Student: The target is a serine protease from Marinococcus: MRRDEGNDEHVEGEPEPEDFEPGPPRPSKNKRRGLFRAVAVLMTGMLIFQSAYYLIDTFRLDTWSFLTASYQLSKQEDVQQWQQAVTKIRATENGETSFGTGFFVEGPDAFITNYHVVERADSVAVETEEGDLAEGTVEAVDEQADLAVVMLKEKWEGGITLAKTSASAGSDVIVIGNPLGFSDVANRGSIVETEKGRLVLDAPVFNGSSGSPAITAAGKVTGVVFASSTEENGRYGLAVPVERVHELINETENK

The starting nanobody, numbered sequentially along its chain, is: QVQLVESGGGLVQAGGSLRLSCAASESIFSSNDMGWFRQAPGPEREFVATIFWSLGLTYYRNSVKGRFTISRDNAKNTVYLQMNNMKPEDTAVYYCAALQGYPFFFPSQYVYWGQGTQVTVSS

Predicted starting complex, target first:
Amino acid sequence: MRRDEGNDEHVEGEPEPEDFEPGPPRPSKNKRRGLFRAVAVLMTGMLIFQSAYYLIDTFRLDTWSFLTASYQLSKQEDVQQWQQAVTKIRATENGETSFGTGFFVEGPDAFITNYHVVERADSVAVETEEGDLAEGTVEAVDEQADLAVVMLKEKWEGGITLAKTSASAGSDVIVIGNPLGFSDVANRGSIVETEKGRLVLDAPVFNGSSGSPAITAAGKVTGVVFASSTEENGRYGLAVPVERVHELINETENK
Amino acid sequence: QVQLVESGGGLVQAGGSLRLSCAASESIFSSNDMGWFRQAPGPEREFVATIFWSLGLTYYRNSVKGRFTISRDNAKNTVYLQMNNMKPEDTAVYYCAALQGYPFFFPSQYVYWGQGTQVTVSS
């Protein structure tokens, strides 16, 4: 008969199945570090959510109505065609980028924006439909009218036709731009005043809309947005009349 | 002839308030948009705010939006700039100006200018 006193090592050396069910695992430094990271992520997420909630509270509910109306308007084929000619321009000064809106003109292949969008820029670029950046050069400016012509190194397909003269007060317009960091936002409005060599638009126009075309029902640019104002009873756009765009393009061609 | 006259400048503590006034001749006031510019040490006048001749629309430099309010009194041919929650970076000479036409961001677009009033914000 064999002696198995040496198999008492099985009790010490080889754990029973119940030995694999120890009491609660002792916390390790790595487990506490993981827990702290999880808590930090949750706290960061809460702070981000709370900041976003305060921004939503600061935004009026009409911002959501504005985006919804813009989405419905963008379902129209004419608006979609114009949106293709309107894009974001990026102006870079000392490594810092700001943006505005601009559009391509049918015929001369010129990209129109405001002077104040590009006036301090070391470089400018225009966003393509694919989201890439196409380098541009400021070809001409009219500081007094707050207009600039940008020429791309690469040809752009399409554009929007310029009206010969700006539309009258009471005319309906569609404004297409990049307000509040959104792209290709279309909105309805009307021209309420044409005096003092500018157009006043009753249309929702926000930051980032500088350079946006105001387009008539005939699909022609009547003005270029350069500013907006917010009042108790609404938001107004201010636009350069299309005649000044023609003057700038003609000056560029005569040189 | 003096066509635009600023007043109400002075010294104010940070967080304080000050109101500037710009008296204009009737011919300038009744036919022009009115604005405020400021010049800190350096070469350029900086746009602050504009109030339009029609509709009473207003426009503000982003750094003063929510703190400054431009207004006008048609009976007195006077434009006001109410400056609240003032900061040391608001220290400048403030100029009233009148624009006939558009746009309004650049000093070169303004035809008539006041003489300026000093505003100093102490910390």

Tutor: Every structure and binding outcome here is a computer prediction, not a measurement.

Student: What happens with leucine 57 to phenylalanine, in the nanobody's CDR2?

Tutor: The starting design, our reference, has no reliable pose, so its residues have no known contacts. Predicted binding is essentially unchanged. Phe57 rests against the target's Val200 and Tyr236, but that brings no evident advantage, and we keep leucine.

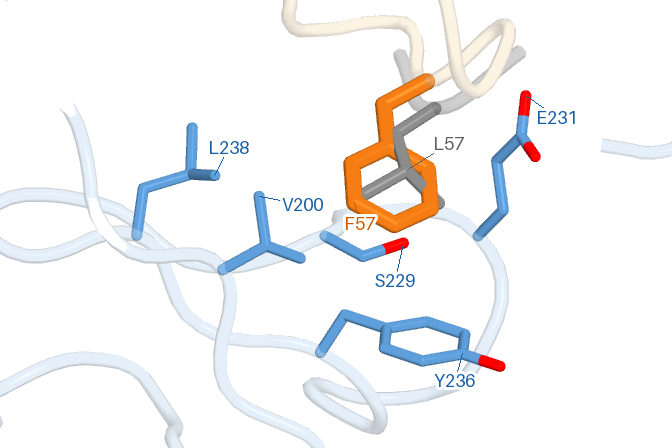
Leucine 57 to phenylalanine near the target's Val200 and Tyr236, with the old side chain gray, the new one orange and target residues blue. Dashes in these pictures mark polar contacts in a single prediction; a bond that most other predictions lack is treated as absent in the text.

Student: And its neighbor, glycine 56 to asparagine?

Tutor: This mutant is expected to bind about as well as the reference. Its pose is just as uncertain, and glycine stays.

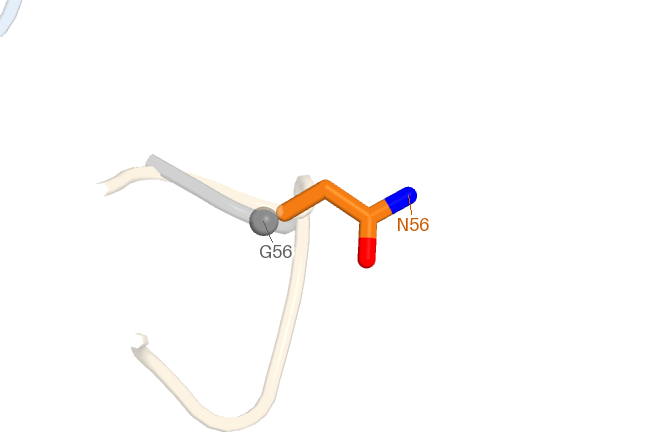
Glycine 56 to asparagine, with no target residue near enough to draw.

Student: What about aspartate 33 to tyrosine, in CDR1?

Tutor: Predicted binding is weaker. A small acid gives way to a large neutral ring, but without a dependable pose we cannot say whether charge or size matters.

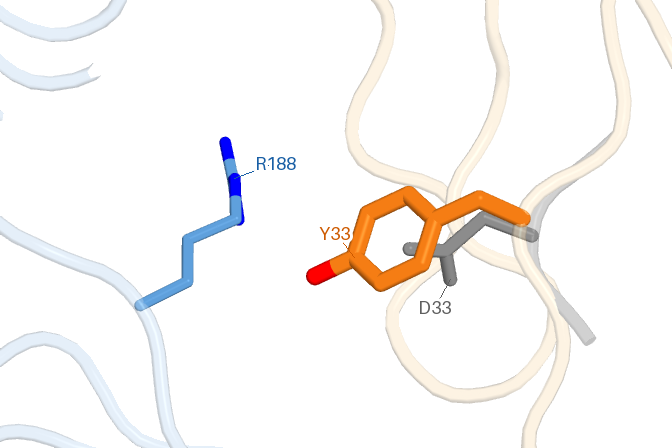
Aspartate 33 to tyrosine near the target's Arg188, with the old binder overlaid on the new pose.

Student: Suppose we combine tyrosine 59 to lysine in CDR2 with glutamine 109 to arginine in CDR3?

Tutor: That mutant is expected to be a weaker binder. Both replacements add positive charge, but their effects cannot be separated, and no trustworthy contacts explain the result.

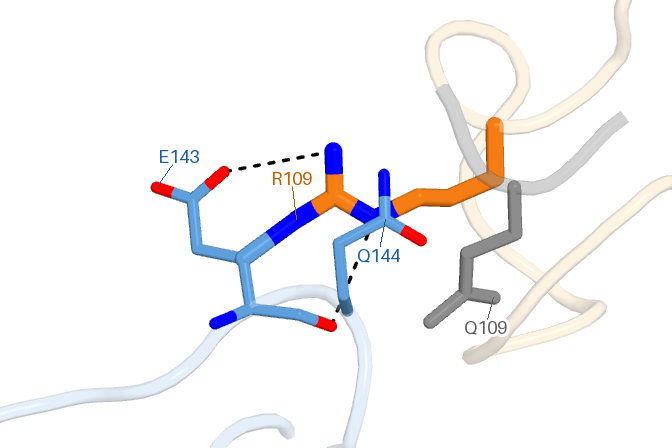
Glutamine 109 to arginine near the target's Glu143 and Gln144.

Student: How about tryptophan 53 to glutamate with leucine 57 to tyrosine, both in CDR2?

Tutor: Predicted binding weakens, and the pose remains unresolved. A ring at 57 was tolerated earlier, which casts some suspicion on losing the tryptophan, though tyrosine is not phenylalanine.

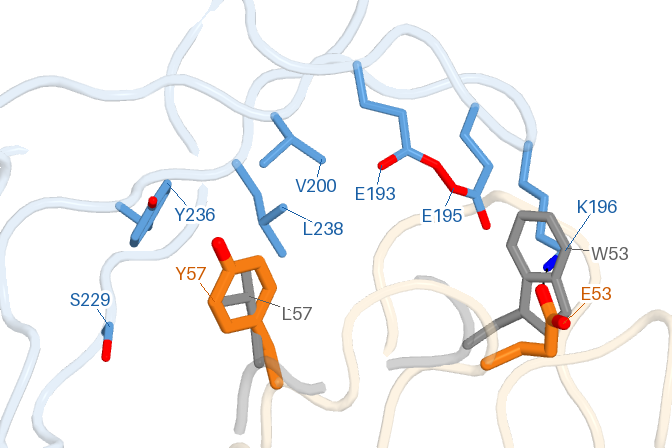
Tryptophan 53 to glutamate and leucine 57 to tyrosine, with target residues including Glu193, Lys196 and Tyr236.

Student: In CDR3, what about proline 103 to arginine with phenylalanine 104 to leucine?

Tutor: The pair gives weaker predicted binding. It removes both a backbone constraint and an aromatic ring; with no settled pose, either could be responsible.

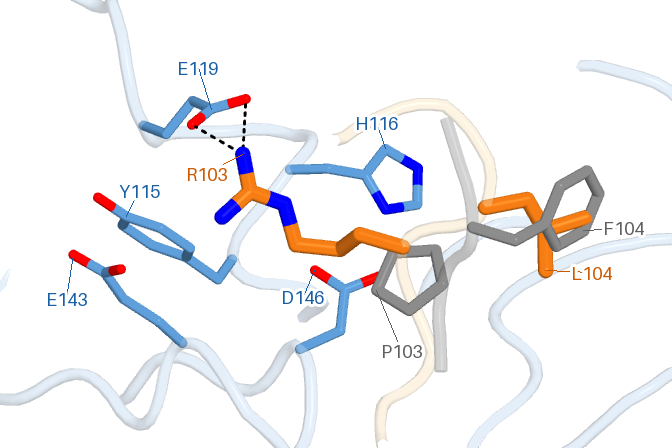
Proline 103 to arginine and phenylalanine 104 to leucine near the target's His116, Glu143 and Asp146, with the old binder overlaid on the new pose.

Student: And phenylalanine 105 to glycine, in the same loop?

Tutor: We expect a weaker binder. Glycine removes hydrophobic surface and loosens the backbone, both plausible costs, though the placement is too uncertain to tell.

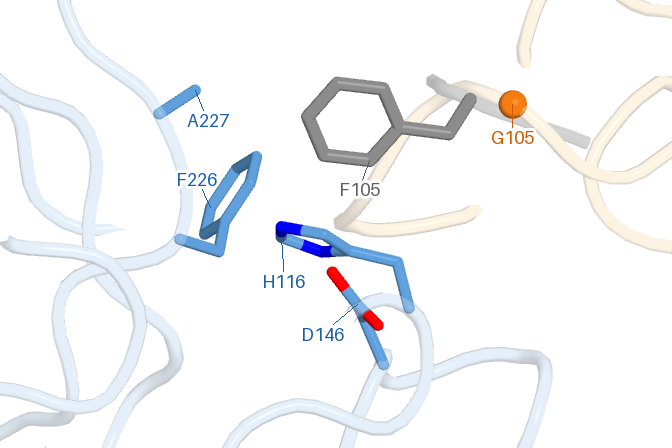
Phenylalanine 105 to glycine near the target's His116 and Phe226.

Student: What do proline 103 to tryptophan and serine 108 to histidine do together?

Tutor: Predicted binding is weaker. Both add bulk to CDR3, but no credible pose shows whether it gets in the way. The starting design remains the reference.

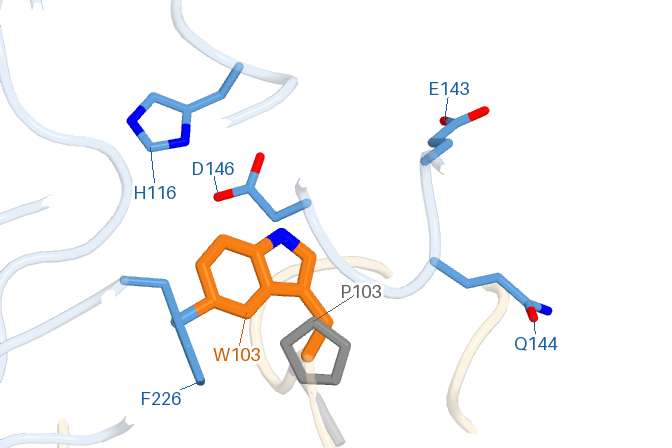
Proline 103 to tryptophan near the target's Gln144, Asp146 and Phe226, with the old binder overlaid on the new pose.

Student: What about tyrosine 102 to alanine, also in CDR3?

Tutor: Predicted binding is much stronger, and this mutant becomes the reference. A defined pose appears, with a hydrogen bond between the backbones of Ala102 and the target's Lys196. That bond needs no side chain, so the tyrosine ring may have kept the loop from settling close enough.

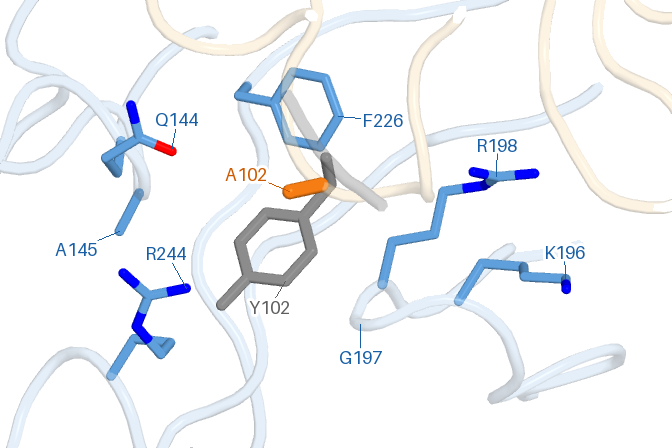
Tyrosine 102 to alanine, with target residues including Lys196, Gly197 and Arg198.

Student: Then leucine 55 to arginine in CDR2, with phenylalanine 106 to tyrosine in CDR3?

Tutor: Leu55 only grazes the target's Glu193 and Val200, while Phe106 lies against its Tyr115, His116, Glu119 and Glu143. The mutant is expected to be a stronger binder, so both replacements enter the reference. Arg55 forms a salt bridge with Glu193, leans on Val192 and hydrogen-bonds to that valine's backbone. Tyr106 keeps the ring's contacts and adds a hydrogen bond to Glu119. Each supplies a donor to an acidic patch, so either or both could help.

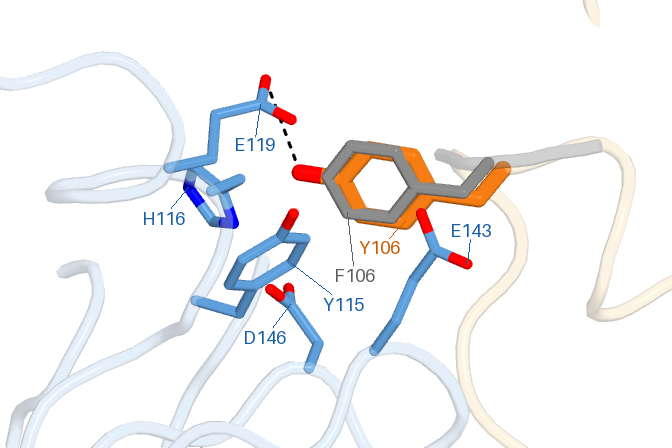
Phenylalanine 106 to tyrosine beside the target's Tyr115, His116, Glu119 and Glu143.

Student: What about proline 103 to serine with phenylalanine 105 to tyrosine?

Tutor: Pro103 sits against the target's Ala145, Asp146, Phe226 and Val240, and Phe105 against its His116, Phe226 and Ala227. Predicted binding is far weaker. Ser103 only brushes the surface, while Tyr105 stays on His116 but trades its other packing for a hydrogen bond to the Phe226 backbone. CDR2 contacts rearrange too, with Trp53 leaving the target's Lys196. Lost nonpolar packing is a likely cause, though we cannot apportion it.

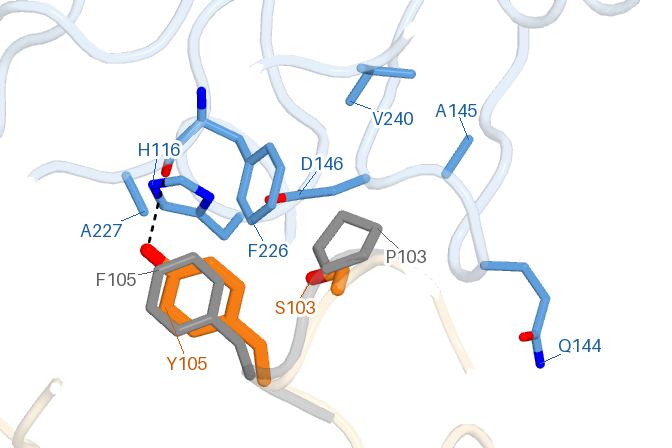
Proline 103 to serine and phenylalanine 105 to tyrosine, with target residues including His116, Asp146 and Phe226.

Student: And phenylalanine 104 to isoleucine alone?

Tutor: Phe104 rests on Phe226 and Leu238, both in target strands. The replacement weakens predicted binding. Ile104 loses Leu238 and hardly reaches Phe226, suggesting that hydrophobicity is not enough without the ring's reach and flat face.

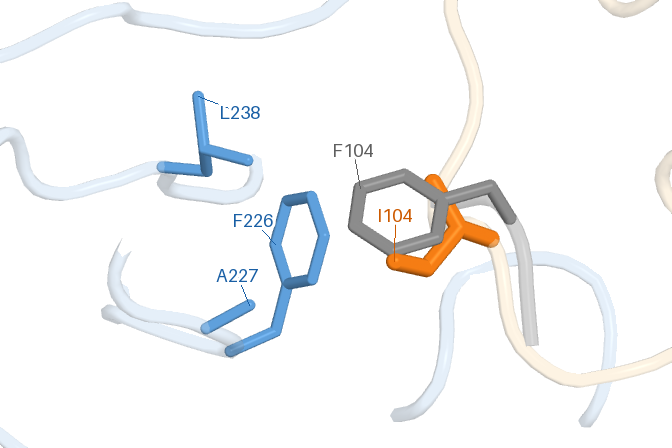
Phenylalanine 104 to isoleucine beside the target's Phe226, Ala227 and Leu238.

Student: What about phenylalanine 52 to leucine, in CDR2?

Tutor: Phe52 lies against the target's Arg198 and Leu238. This mutant is expected to be a stronger binder and becomes the reference. Leu52 touches the same residues, so the contacts do not explain the gain; perhaps the smaller side chain fits more comfortably.

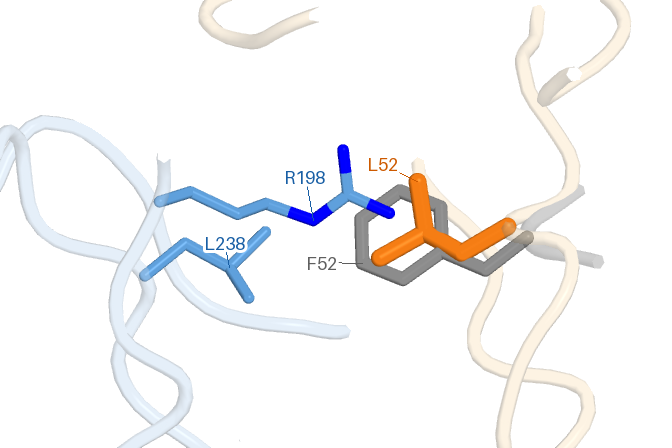
Phenylalanine 52 to leucine beside the target's Arg198 and Leu238.

Student: How do tyrosine 106 to arginine and glutamine 109 to arginine fare together?

Tutor: Tyr106 has the packing and Glu119 hydrogen bond we saw earlier. Gln109 rests on the target's Gln144 and hydrogen-bonds to the backbone there and at Glu143. Predicted binding is much weaker. Arg106 forms salt bridges with the target's Glu119, Glu143 and Asp146 but leaves His116. Arg109 loses the backbone bonds and approaches the target's like-charged Arg244. The binder's Ser108 also loses its hydrogen bonds, and its Glu44 parts from the target's Arg120. The new salt bridges apparently cannot repay that disruption, whichever replacement causes it.

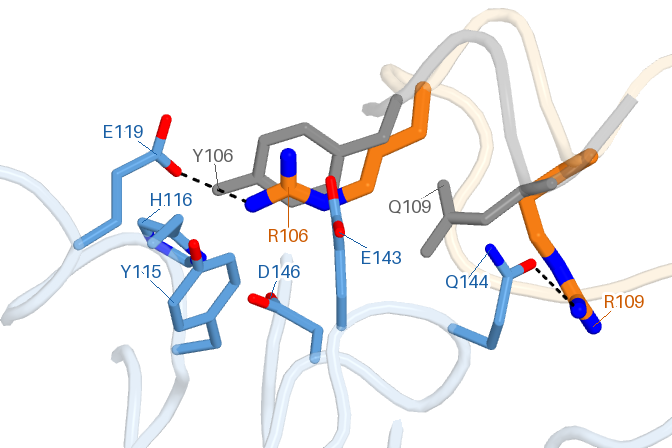
Tyrosine 106 to arginine and glutamine 109 to arginine, with target residues including Glu119, Glu143, Gln144 and Asp146.

Student: What about asparagine 32 to serine in CDR1, with serine 54 to glycine in CDR2?

Tutor: Asn32 just skims the target's Lys196, and Ser54 hydrogen-bonds to its Glu193. Predicted binding is stronger, and both replacements join the reference. Neither new residue holds a lasting target contact, but the binder's Leu57 now meets the target's Glu231. Smaller residues may let the loops settle differently, though the contacts leave the cause unclear.

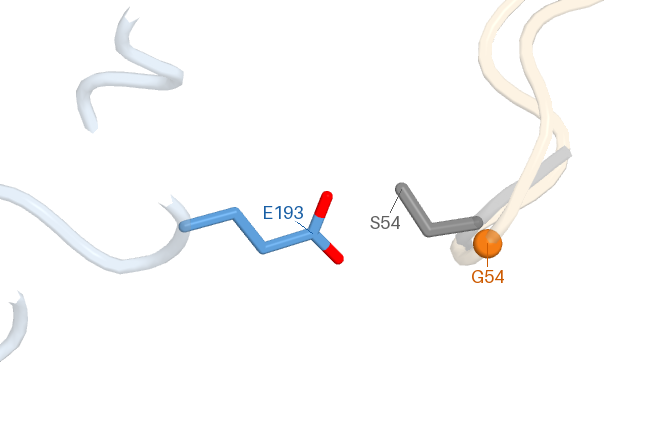
Serine 54 to glycine near the target's Glu193.

Student: And proline 103 to threonine with phenylalanine 104 to isoleucine?

Tutor: Pro103 now touches the target's Ala145, Asp146 and Phe226, and Phe104 its Phe226 and Leu238. We expect a weaker binder. Thr103 keeps proline's partners and hydrogen-bonds to the target's Gln144 backbone, but Ile104 retains only Leu238. Other contacts shift, with the binder's Tyr106 leaving the target's His116. Isoleucine alone was already unfavorable, so threonine need not be at fault.

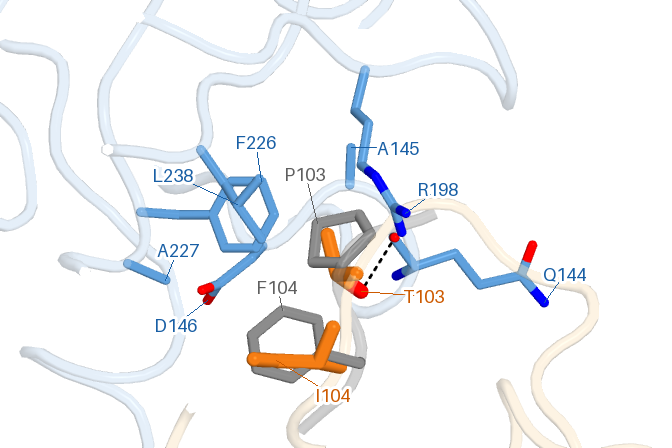
Proline 103 to threonine and phenylalanine 104 to isoleucine, with target residues including Gln144, Phe226 and Leu238.

Student: What does phenylalanine 105 to tyrosine do by itself?

Tutor: Phe105 lies against the target's His116 and Phe226. Predicted binding is weaker. Tyr105 keeps both and hydrogen-bonds to the Phe226 backbone, but the binder's Leu57 and Thr58 lose packing and a backbone hydrogen bond, respectively, with the target's Glu231. Accommodating the hydroxyl may shift the nanobody, at a cost that new packing elsewhere does not cover.

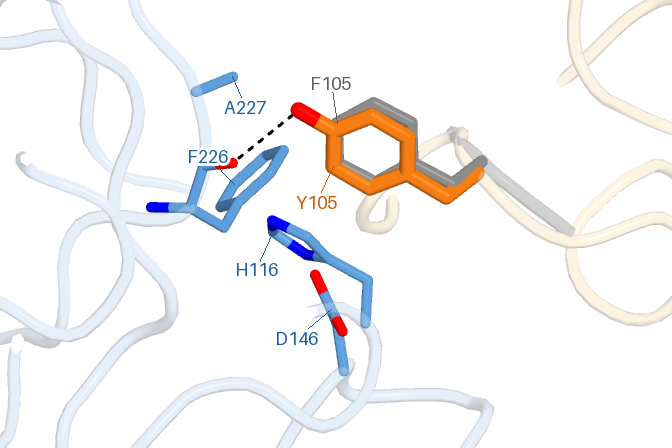
Phenylalanine 105 to tyrosine beside the target's His116, Asp146, Phe226 and Ala227.

Student: Which design comes out best overall?

Tutor: The one carrying Ser32, Leu52, Gly54, Arg55, Ala102 and Tyr106. It has a confidently modelled interface and is expected to be a far stronger binder than the start: QVQLVESGGGLVQAGGSLRLSCAASESIFSSSDMGWFRQAPGPEREFVATILWGRGLTYYRNSVKGRFTISRDNAKNTVYLQMNNMKPEDTAVYYCAALQGAPFFYPSQYVYWGQGTQVTVSS

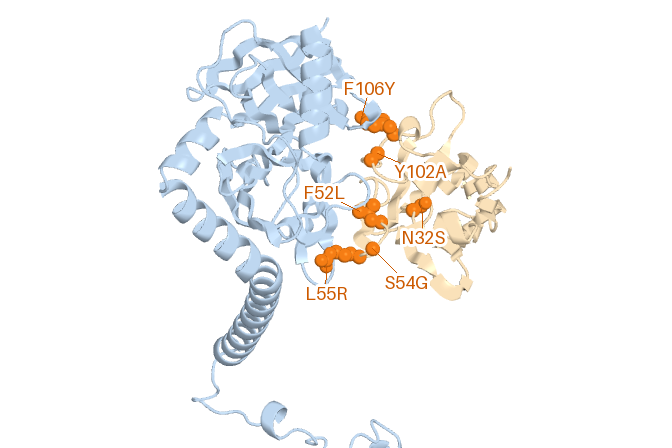
The final complex, with the target pale blue, the binder pale orange and side chains that differ from the start as orange spheres.

Student: So what does this target want from a binder?

Tutor: The predictions favor a CDR3 with a small residue at 102, whose backbone meets the target's Lys196, followed by Pro103, Phe104 and Phe105 gathered around the target's Phe226. Proline is never replaced alone, so its case is less firm. The binder's Tyr106 offers a ring and a donor to the target's His116 and Glu119, while its Ser108 and Gln109 hydrogen-bond to the target's Glu143 and Gln144.

In CDR2, they favor leucine at 52 against the target's Leu238 and, with less certainty, arginine at 55 facing its Glu193, alongside small residues at 54 and at 32 in CDR1. The binder's Trp53 rests on the target's Lys196, and positions 57 to 59 follow the target strand around Ser229. The binder's Asp33 and Glu44 pair with the target's Arg198 and Arg120, respectively.

They disfavor tyrosine at binder positions 33 and 102, isoleucine at 104, glycine or tyrosine at 105, and arginines together at 106 and 109. Added hydrogen bonds and salt bridges appear to help only when the surrounding fit survives.